# Reading an Interface: A Nanobody Against an AsnC Family Protein

The target is an AsnC family protein from Saccharopolyspora, possibly one domain of it: MGLQALIGVFAAAGTTREALTALLTEQEEIARAWTTAGSADALALIHARDSDHLEQIILRLQRTKAVVHTRTQILLTELVSRG

The binder is a nanobody, and the starting design reads: QVQLQESGGGLVMTGGSLRLSCAVSGRTDSVRVIAWFRQAPGKEREFVSGMFWIEGTTYSADSVKDRFTISRDKTKNTVYLQMNSLKPEDTAVYYCAATRIRVDNPAHWEQFIKYWGQGTQVTVSS

A model of the two together, with the target as the first chain:
Amino acid sequence: MGLQALIGVFAAAGTTREALTALLTEQEEIARAWTTAGSADALALIHARDSDHLEQIILRLQRTKAVVHTRTQILLTELVSRG
Amino acid sequence: QVQLQESGGGLVMTGGSLRLSCAVSGRTDSVRVIAWFRQAPGKEREFVSGMFWIEGTTYSADSVKDRFTISRDKTKNTVYLQMNSLKPEDTAVYYCAATRIRVDNPAHWEQFIKYWGQGTQVTVSS
């Protein structure tokens, strides 16, 4: 049983899109990520094996100097899936 | 690591008040969510009230939201649960709990809690 989550990443002032892309690319568990027009600088779709794995991924992000803060939304039932 | 120690429990009459305290020590800068849970004998542990550590936004279970208030003292790394208008059904062991990840929906906080206090007994008598 695995977990899916959306991680909002809030970057330090002056963090470039290229730096943010490099940081997120290093994380194997990130399936997709986007910059957003919302409050977070990036939104990353994470696949984790379980809650312990999800915590590991998030703590790894939070230890990065470019990352000031993260917010995690747990994804539950998929309502729509289109190819 | 993060250590949590509850205090302030005791015996109180119906309608009375208590304030529980949770002292947070260790790697306190790593805490993202802190919450109070309670467990009565023979019942499942349940969420009572909690907060986002950085933002300070609070949430309480519907059964207590008009009576219980969570707050914090940043200078002492201490979290409080002010419990007013206590009822016999509030009798339980109350636990302070924390996680290092900022899980947005409080309904999912418990599964990510890694740090639990030892608990403090609250008994509400008639």

## The site on the target

AsnC family proteins are best known as transcription regulators in bacteria and archaea. The site combines a helical face, with Ser51, Asp52, Leu54, Glu55, Ile58, Leu59 and Gln62, and a strand running from Thr70 to Ile74, with Leu76 just beyond. It therefore offers acids on the helices, a basic residue (Arg71) on the strand, and greasy patches between.

The binder meets it mostly with CDR3. At the start, binder Arg102 and Asp104 lie along the strand, Phe112 sits among target Leu3, Ser51, Leu54 and Ile74, and Lys114 pairs with target Asp52 and Glu55. Both chains have a Glu55, so watch which is meant. Binder numbers simply count along the chain.

Structures and outcomes alike are computed, the outcomes coming from a model's own scoring of the interface; nothing here has been measured.

## CDR3 along the strand, and the pocket beside it

Problem: Explain what arginine 102 to leucine, in CDR3, does to the binding of the binder.

Solution: It is predicted to enhance binding, and the variant becomes the incumbent. Arg102 lay against target His69 and Arg71, placing one positive charge near another. Leu102 still rests on Arg71 and keeps the backbone hydrogen bond with Thr72. Removing the like charge probably helps, even though binder Glu55 loses its hydrogen bond to His69.

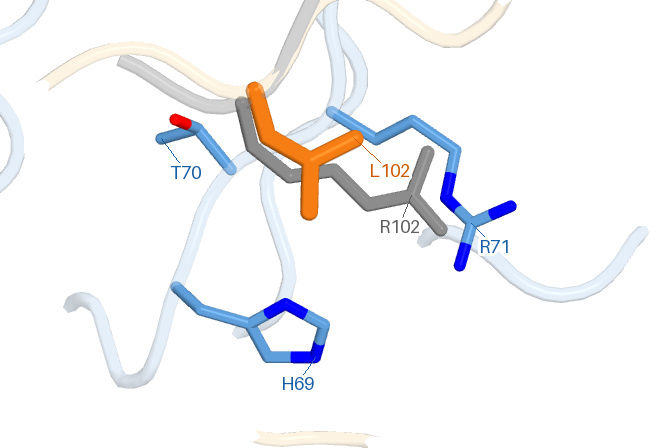
Binder arginine 102 to leucine, with the old side chain in gray, the new one in orange and target residues His69, Thr70 and Arg71 in blue. Each close-up shows one of several predicted models, with close polar atoms joined by dashes; the text follows the consensus of the predictions, so the two can differ.

Problem: Could arginine 32 to lysine in CDR1, together with phenylalanine 112 to tyrosine in CDR3, cost the binder some of its grip on the target?

Solution: Yes, the grip is predicted to loosen greatly, and the incumbent stays. Arg32 only grazed target Gln62, whereas Phe112 was set among Leu3, Ser51, Leu54 and Ile74. The model offers no trustworthy placement for the variant, so its new contacts cannot be read. Tyrosine's added polarity may suit this largely nonpolar pocket poorly, but the trial does not separate the two substitutions.

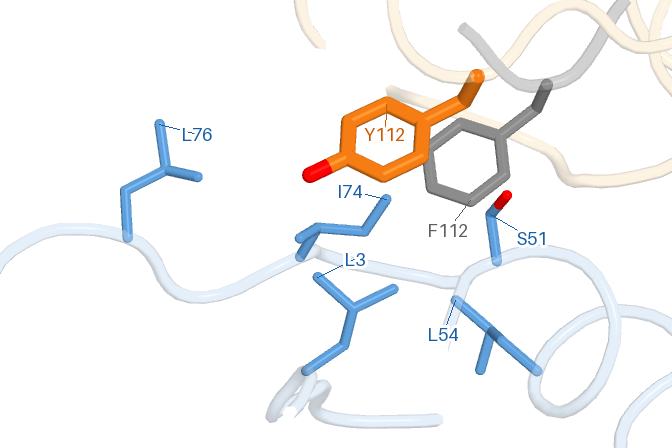
Binder phenylalanine 112 to tyrosine, near target residues Leu3, Ser51, Leu54, Ile74 and Leu76.

Problem: How would valine 103 to asparagine, in CDR3, change the binder's engagement with the target?

Solution: It is predicted to weaken engagement severely, so the incumbent is unchanged. Val103 made only light contact with target Thr72 and Ile74, and the variant has no pose worth interpreting. Swapping a nonpolar side chain for a polar one beside Ile74 may be part of the cause, though such slight contacts hardly account for so large a drop.

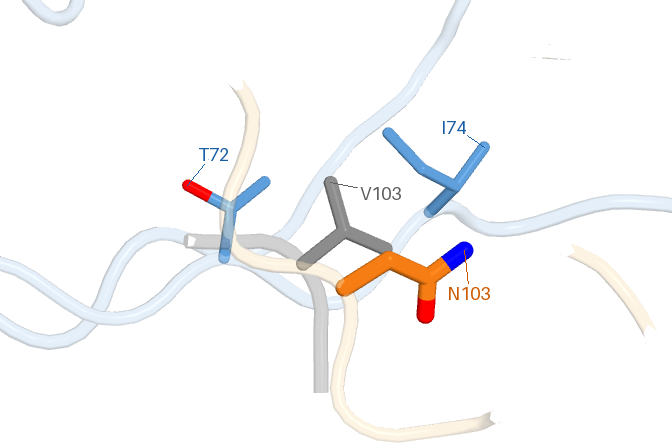
Binder valine 103 to asparagine, near target residues Thr72 and Ile74.

## The helical face and the pocket

Problem: With respect to the target, does the variant with glutamate 55 to aspartate in CDR2 and arginine 100 to phenylalanine in CDR3 bind more tightly than the incumbent?

Solution: No; binding is predicted to be weaker, and the incumbent holds. Asp55 gains a salt bridge with target Arg71, which binder Glu55 had merely brushed. Phe100 still covers target Leu59 and now touches target Glu55, but the salt bridge Arg100 made with that glutamate is gone. Losing this charge pairing may outweigh the gain, although the substitutions were tried only together.

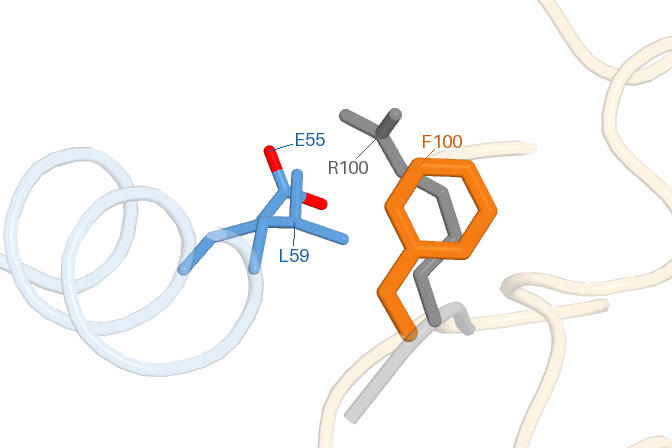
Binder arginine 100 to phenylalanine, near target residues Glu55 and Leu59.

Problem: Explain what phenylalanine 112 to leucine does to the binding of the binder.

Solution: It is predicted to impair binding badly, and the incumbent stays in place. Phe112 filled a pocket formed by target Leu3, Ser51, Leu54 and Ile74; with Leu112 the model cannot settle on a reliable arrangement. Leucine is nonpolar too, so greasiness alone seems insufficient here. The larger aromatic ring probably matters.

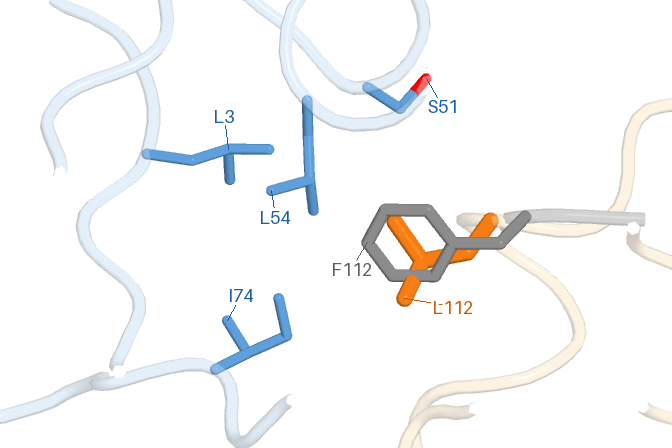
Binder phenylalanine 112 to leucine, near target residues Leu3, Ser51, Leu54 and Ile74.

Problem: Could arginine 100 to aspartate, together with leucine 102 to proline, cost the binder some of its grip on the target?

Solution: Yes, a large loss of grip is predicted, and the incumbent is kept. Arg100 paired with target Glu55 and covered Leu59, while Leu102 touched Arg71 and shared a backbone hydrogen bond with Thr72. The variant's pose is too uncertain to show what replaces them. Aspartate puts a negative charge where a positive one faced an acid, and proline lacks the backbone hydrogen that such bonds often use. Either could hurt; their shares are unknown.

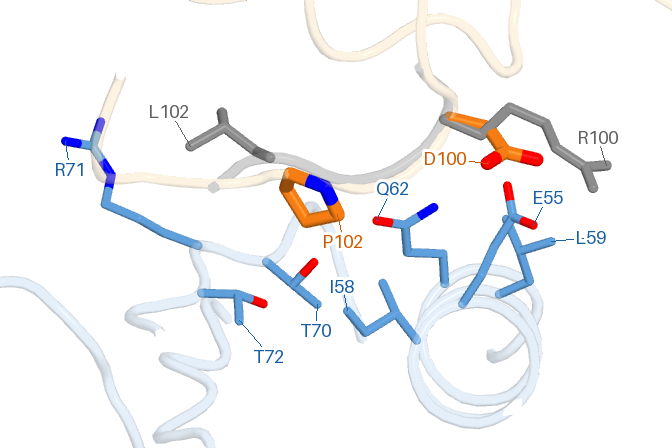
Binder arginine 100 to aspartate and leucine 102 to proline, laid onto the earlier design's pose, near target residues Glu55, Ile58, Leu59, Gln62, Thr70, Arg71 and Thr72.

## Charge and size across CDR3

Problem: How would aspartate 104 to asparagine change the binder's engagement with the target?

Solution: It is predicted to weaken engagement, leaving the incumbent as it was. Asn104 keeps the backbone hydrogen bond with target Thr72 and the hydrogen bond to Gln73, and even adds one to Arg71. On contacts alone this looks like a fair exchange. What disappears is a negative charge beside a positive residue, and that is the likeliest reason.

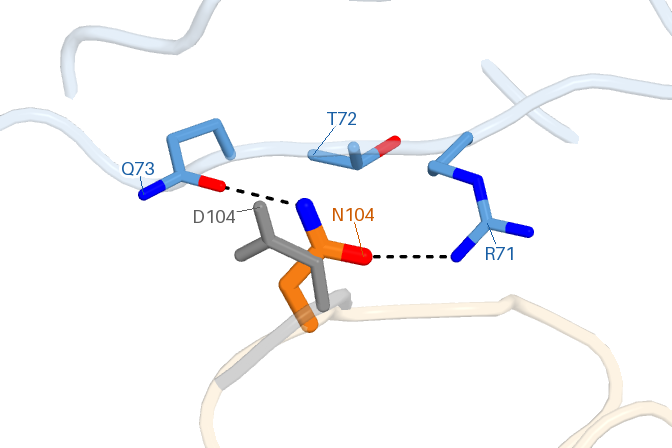
Binder aspartate 104 to asparagine, near target residues Arg71, Thr72 and Gln73.

Problem: With respect to the target, does the arginine 100 to serine variant of the binder bind more tightly than the incumbent?

Solution: No; binding is predicted to be far weaker, and the incumbent remains. Arg100 gave a salt bridge to target Glu55 and cover for Leu59. Serine is small and uncharged, so it probably supplies neither, though the model's placement is too doubtful to confirm this. Here the substitution stands alone, so the loss belongs to position 100.

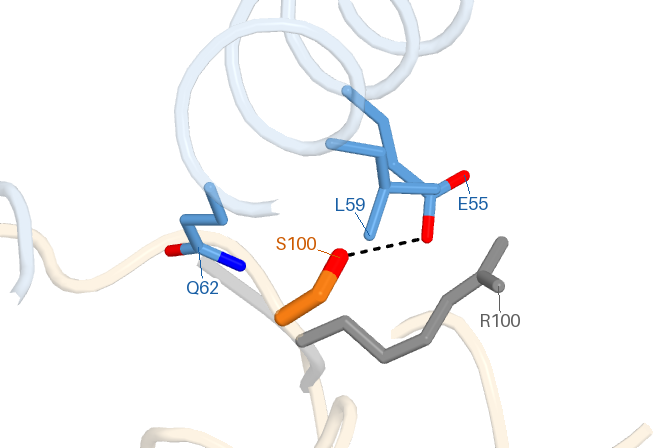
Binder arginine 100 to serine, near target residues Glu55, Leu59 and Gln62.

Problem: Explain what phenylalanine 112 to asparagine does to the binding of the binder.

Solution: It is predicted to impair binding heavily, and the incumbent carries on. The aromatic ring among target Leu3, Ser51, Leu54 and Ile74 gives way to a small polar side chain, and no dependable pose results. Asparagine lacks both the size and the nonpolar surface this pocket appears to favor.

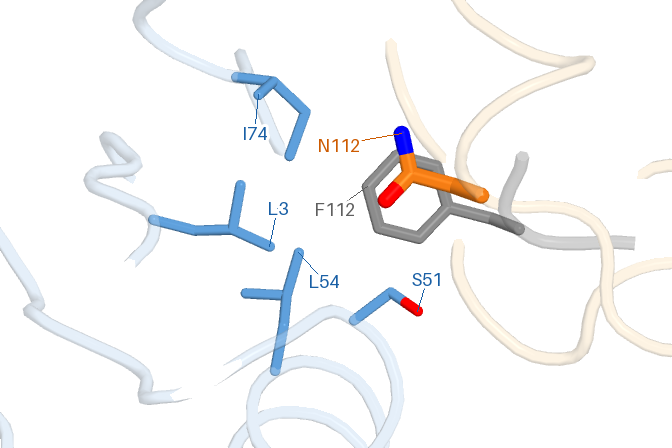
Binder phenylalanine 112 to asparagine, near target residues Leu3, Ser51, Leu54 and Ile74.

Problem: Could arginine 32 to lysine in CDR1, together with isoleucine 101 to proline in CDR3, cost the binder some of its grip on the target?

Solution: Yes, the grip is predicted to loosen greatly, and the incumbent does not change. Ile101 rested on target Glu55 and Ile58, while Arg32 just reached Gln62. The variant's contacts cannot be read with confidence. Proline's rigidity may disturb the loop, but the lysine came with it and the blame cannot be divided.

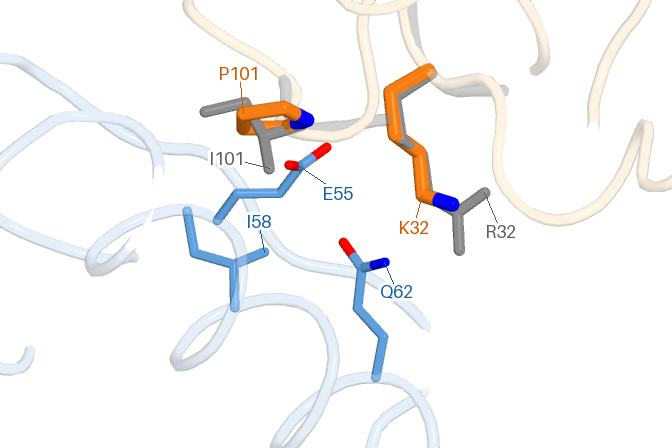
Binder isoleucine 101 to proline and arginine 32 to lysine, laid onto the earlier design's pose, near target residues Glu55, Ile58 and Gln62.

Problem: How would arginine 100 to serine, together with lysine 114 to arginine, change the binder's engagement with the target?

Solution: It is predicted to weaken engagement severely, so the incumbent stands. Lys114 held salt bridges with target Asp52 and Glu55, and arginine could in principle do the same, but the pose is unreliable. Serine 100 alone was already very damaging, so its missing charge and bulk plausibly dominate. The trial says little about position 114.

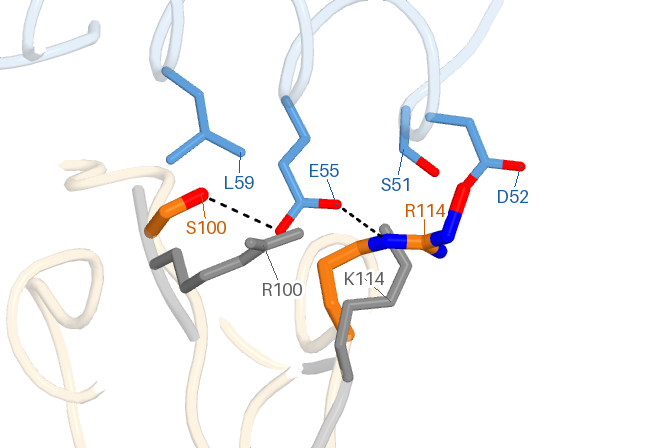
Binder lysine 114 to arginine and arginine 100 to serine, near target residues Ser51, Asp52, Glu55 and Leu59.

Problem: With respect to the target, does the variant with leucine 102 to alanine and aspartate 104 to tyrosine bind more tightly than the incumbent?

Solution: No; weaker binding is predicted, and the incumbent is retained. Both positions keep their backbone hydrogen bonds with target Thr72 and still touch Arg71, but the hydrogen bond from Asp104 to Gln73 is lost. Elsewhere, binder His108 leaves Leu76 and Phe112 leaves Leu54. The missing negative charge near Arg71 may contribute, as may alanine's smaller size; the pair cannot be untangled.

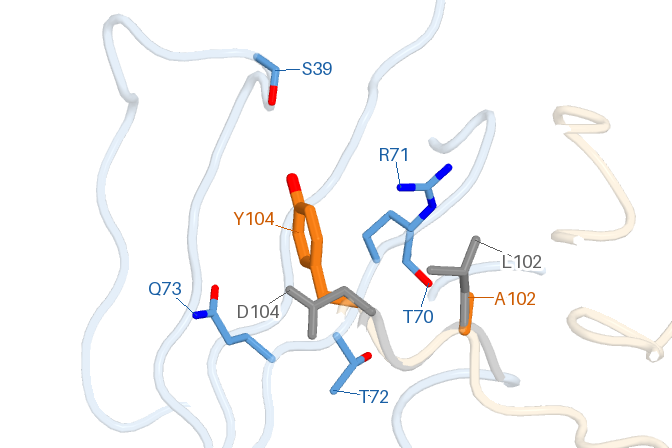
Binder aspartate 104 to tyrosine and leucine 102 to alanine, near target residues Ser39, Thr70, Arg71, Thr72 and Gln73.

## The acidic patch and the strand

Problem: Explain what lysine 114 to arginine, now on its own, does to the binding of the binder.

Solution: It is predicted to enhance binding by a wide margin, and the variant becomes the incumbent. Arg114 makes the same salt bridges with target Asp52 and Glu55 as Lys114 did. Arginine's larger charged group may serve two acids better, but the listed contacts do not explain so big a gain. Nearby, binder Ile101 also reaches Leu59 and Gln111 reaches Ser51.

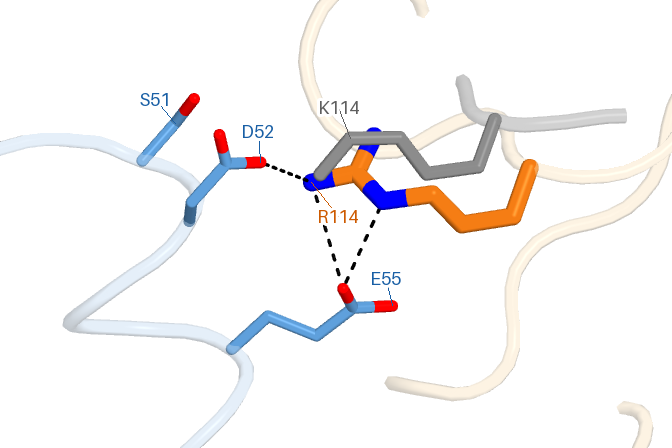
Binder lysine 114 to arginine, near target residues Ser51, Asp52 and Glu55.

Problem: Could leucine 102 to isoleucine cost the binder some of its grip on the target?

Solution: Yes, the grip is predicted to loosen, and the incumbent keeps its place. Ile102 repeats leucine's contact with target Arg71 and its backbone hydrogen bond with Thr72. Binder Asp104 even gains a salt bridge with Arg71, while Val103 loses its contact with Thr72. These contacts do not explain the result; the two side chains differ in shape, not polarity.

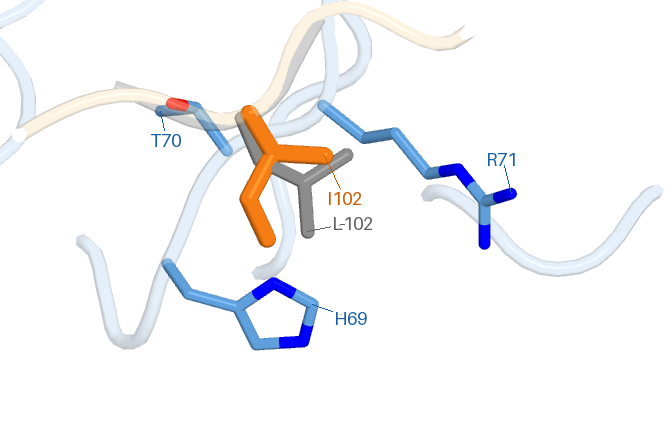
Binder leucine 102 to isoleucine, near target residues His69, Thr70 and Arg71.

Problem: How would arginine 100 to lysine, together with isoleucine 101 to leucine, change the binder's engagement with the target?

Solution: It is predicted to weaken engagement drastically, and the incumbent is untouched. Arg100 paired with target Glu55, covered Leu59 and made a backbone hydrogen bond to Gln62; Ile101 lay on Glu55, Ile58 and Leu59. Both replacements are conservative, yet the model finds no convincing pose. Positive charge at 100 may not be enough by itself, but either substitution could be responsible.

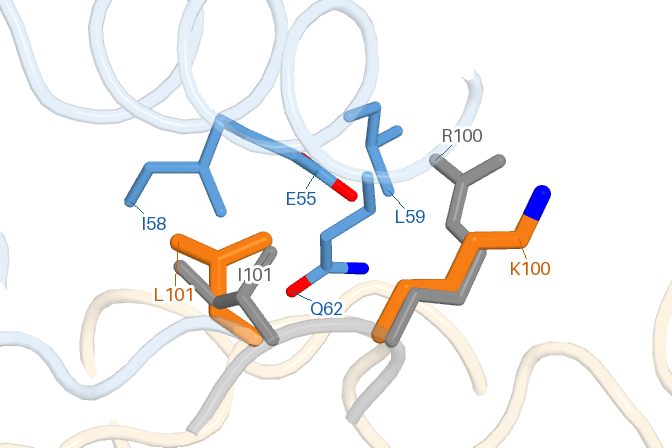
Binder isoleucine 101 to leucine and arginine 100 to lysine, near target residues Glu55, Ile58, Leu59 and Gln62.

Problem: With respect to the target, does the variant with histidine 108 to phenylalanine and glutamine 111 to proline bind more tightly than the incumbent?

Solution: Yes, it is predicted to bind more tightly, and it takes over as the incumbent. Phe108 covers target Ile74 and Leu76, just as His108 did, while Pro111 has less contact with Ser51 than Gln111 had. A more nonpolar ring against two nonpolar residues is a reasonable explanation, but proline's part remains unknown.

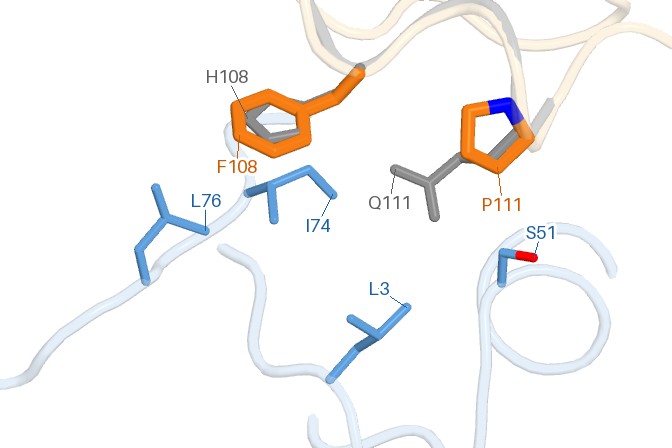
Binder histidine 108 to phenylalanine and glutamine 111 to proline, near target residues Leu3, Ser51, Ile74 and Leu76.

Problem: Explain what glutamate 55 to glutamine in CDR2, together with leucine 102 to methionine in CDR3, does to the binding of the binder.

Solution: It is predicted to impair binding, and the incumbent stays. Binder Glu55 held a salt bridge with target Arg71; uncharged Gln55 cannot, and only skims His69. Met102 keeps leucine's contacts, and Asp104 picks up a salt bridge with Arg71. The lost charge at 55 is a likely factor, though methionine's effect is not isolated.

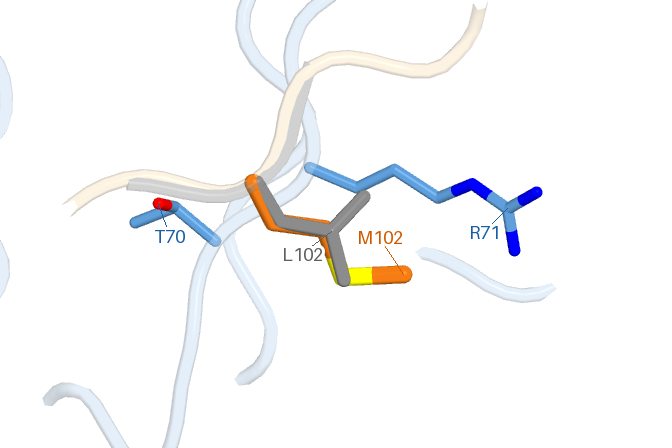
Binder leucine 102 to methionine, near target residues Thr70 and Arg71.

## The overall best design

The best design is the last incumbent, carrying leucine 102, phenylalanine 108, proline 111 and arginine 114. It is predicted to bind far better than the start, with a confident modelled interface: QVQLQESGGGLVMTGGSLRLSCAVSGRTDSVRVIAWFRQAPGKEREFVSGMFWIEGTTYSADSVKDRFTISRDKTKNTVYLQMNSLKPEDTAVYYCAATRILVDNPAFWEPFIRYWGQGTQVTVSS

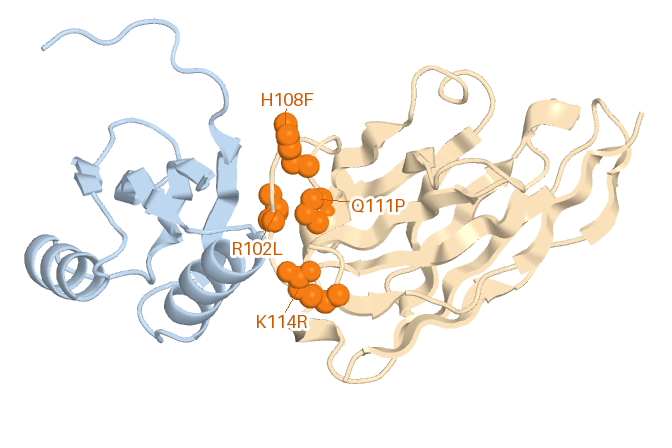
The whole final complex, with the target in pale blue, the binder in pale orange and the side chains that differ from the start as orange spheres.

## What this target wants from a binder

The predictions favor a CDR3 that matches charge on the helices and strand and fills the greasy pocket between them. Arginine at 114 is the clearest gain, facing target Asp52 and Glu55. Arginine at 100 also looks important: serine alone is very costly there, and every other replacement came in a losing pair.

At 112, the predictions favor phenylalanine. Leucine and asparagine each fail badly alone, and tyrosine does so alongside another change. A nonpolar ring at 108 is promising, but was tested only with proline 111.

Near target Arg71, avoid positive charge at 102, where leucine does best, and keep aspartate at 104. A negative charge at 55 seems useful, though both substitutions there had partners. Valine at 103 is better left nonpolar, and isoleucine at 101 is best kept, with less certainty.

Finally, similar contacts do not guarantee a similar prediction: isoleucine 102 and asparagine 104 keep most of theirs and still lose ground.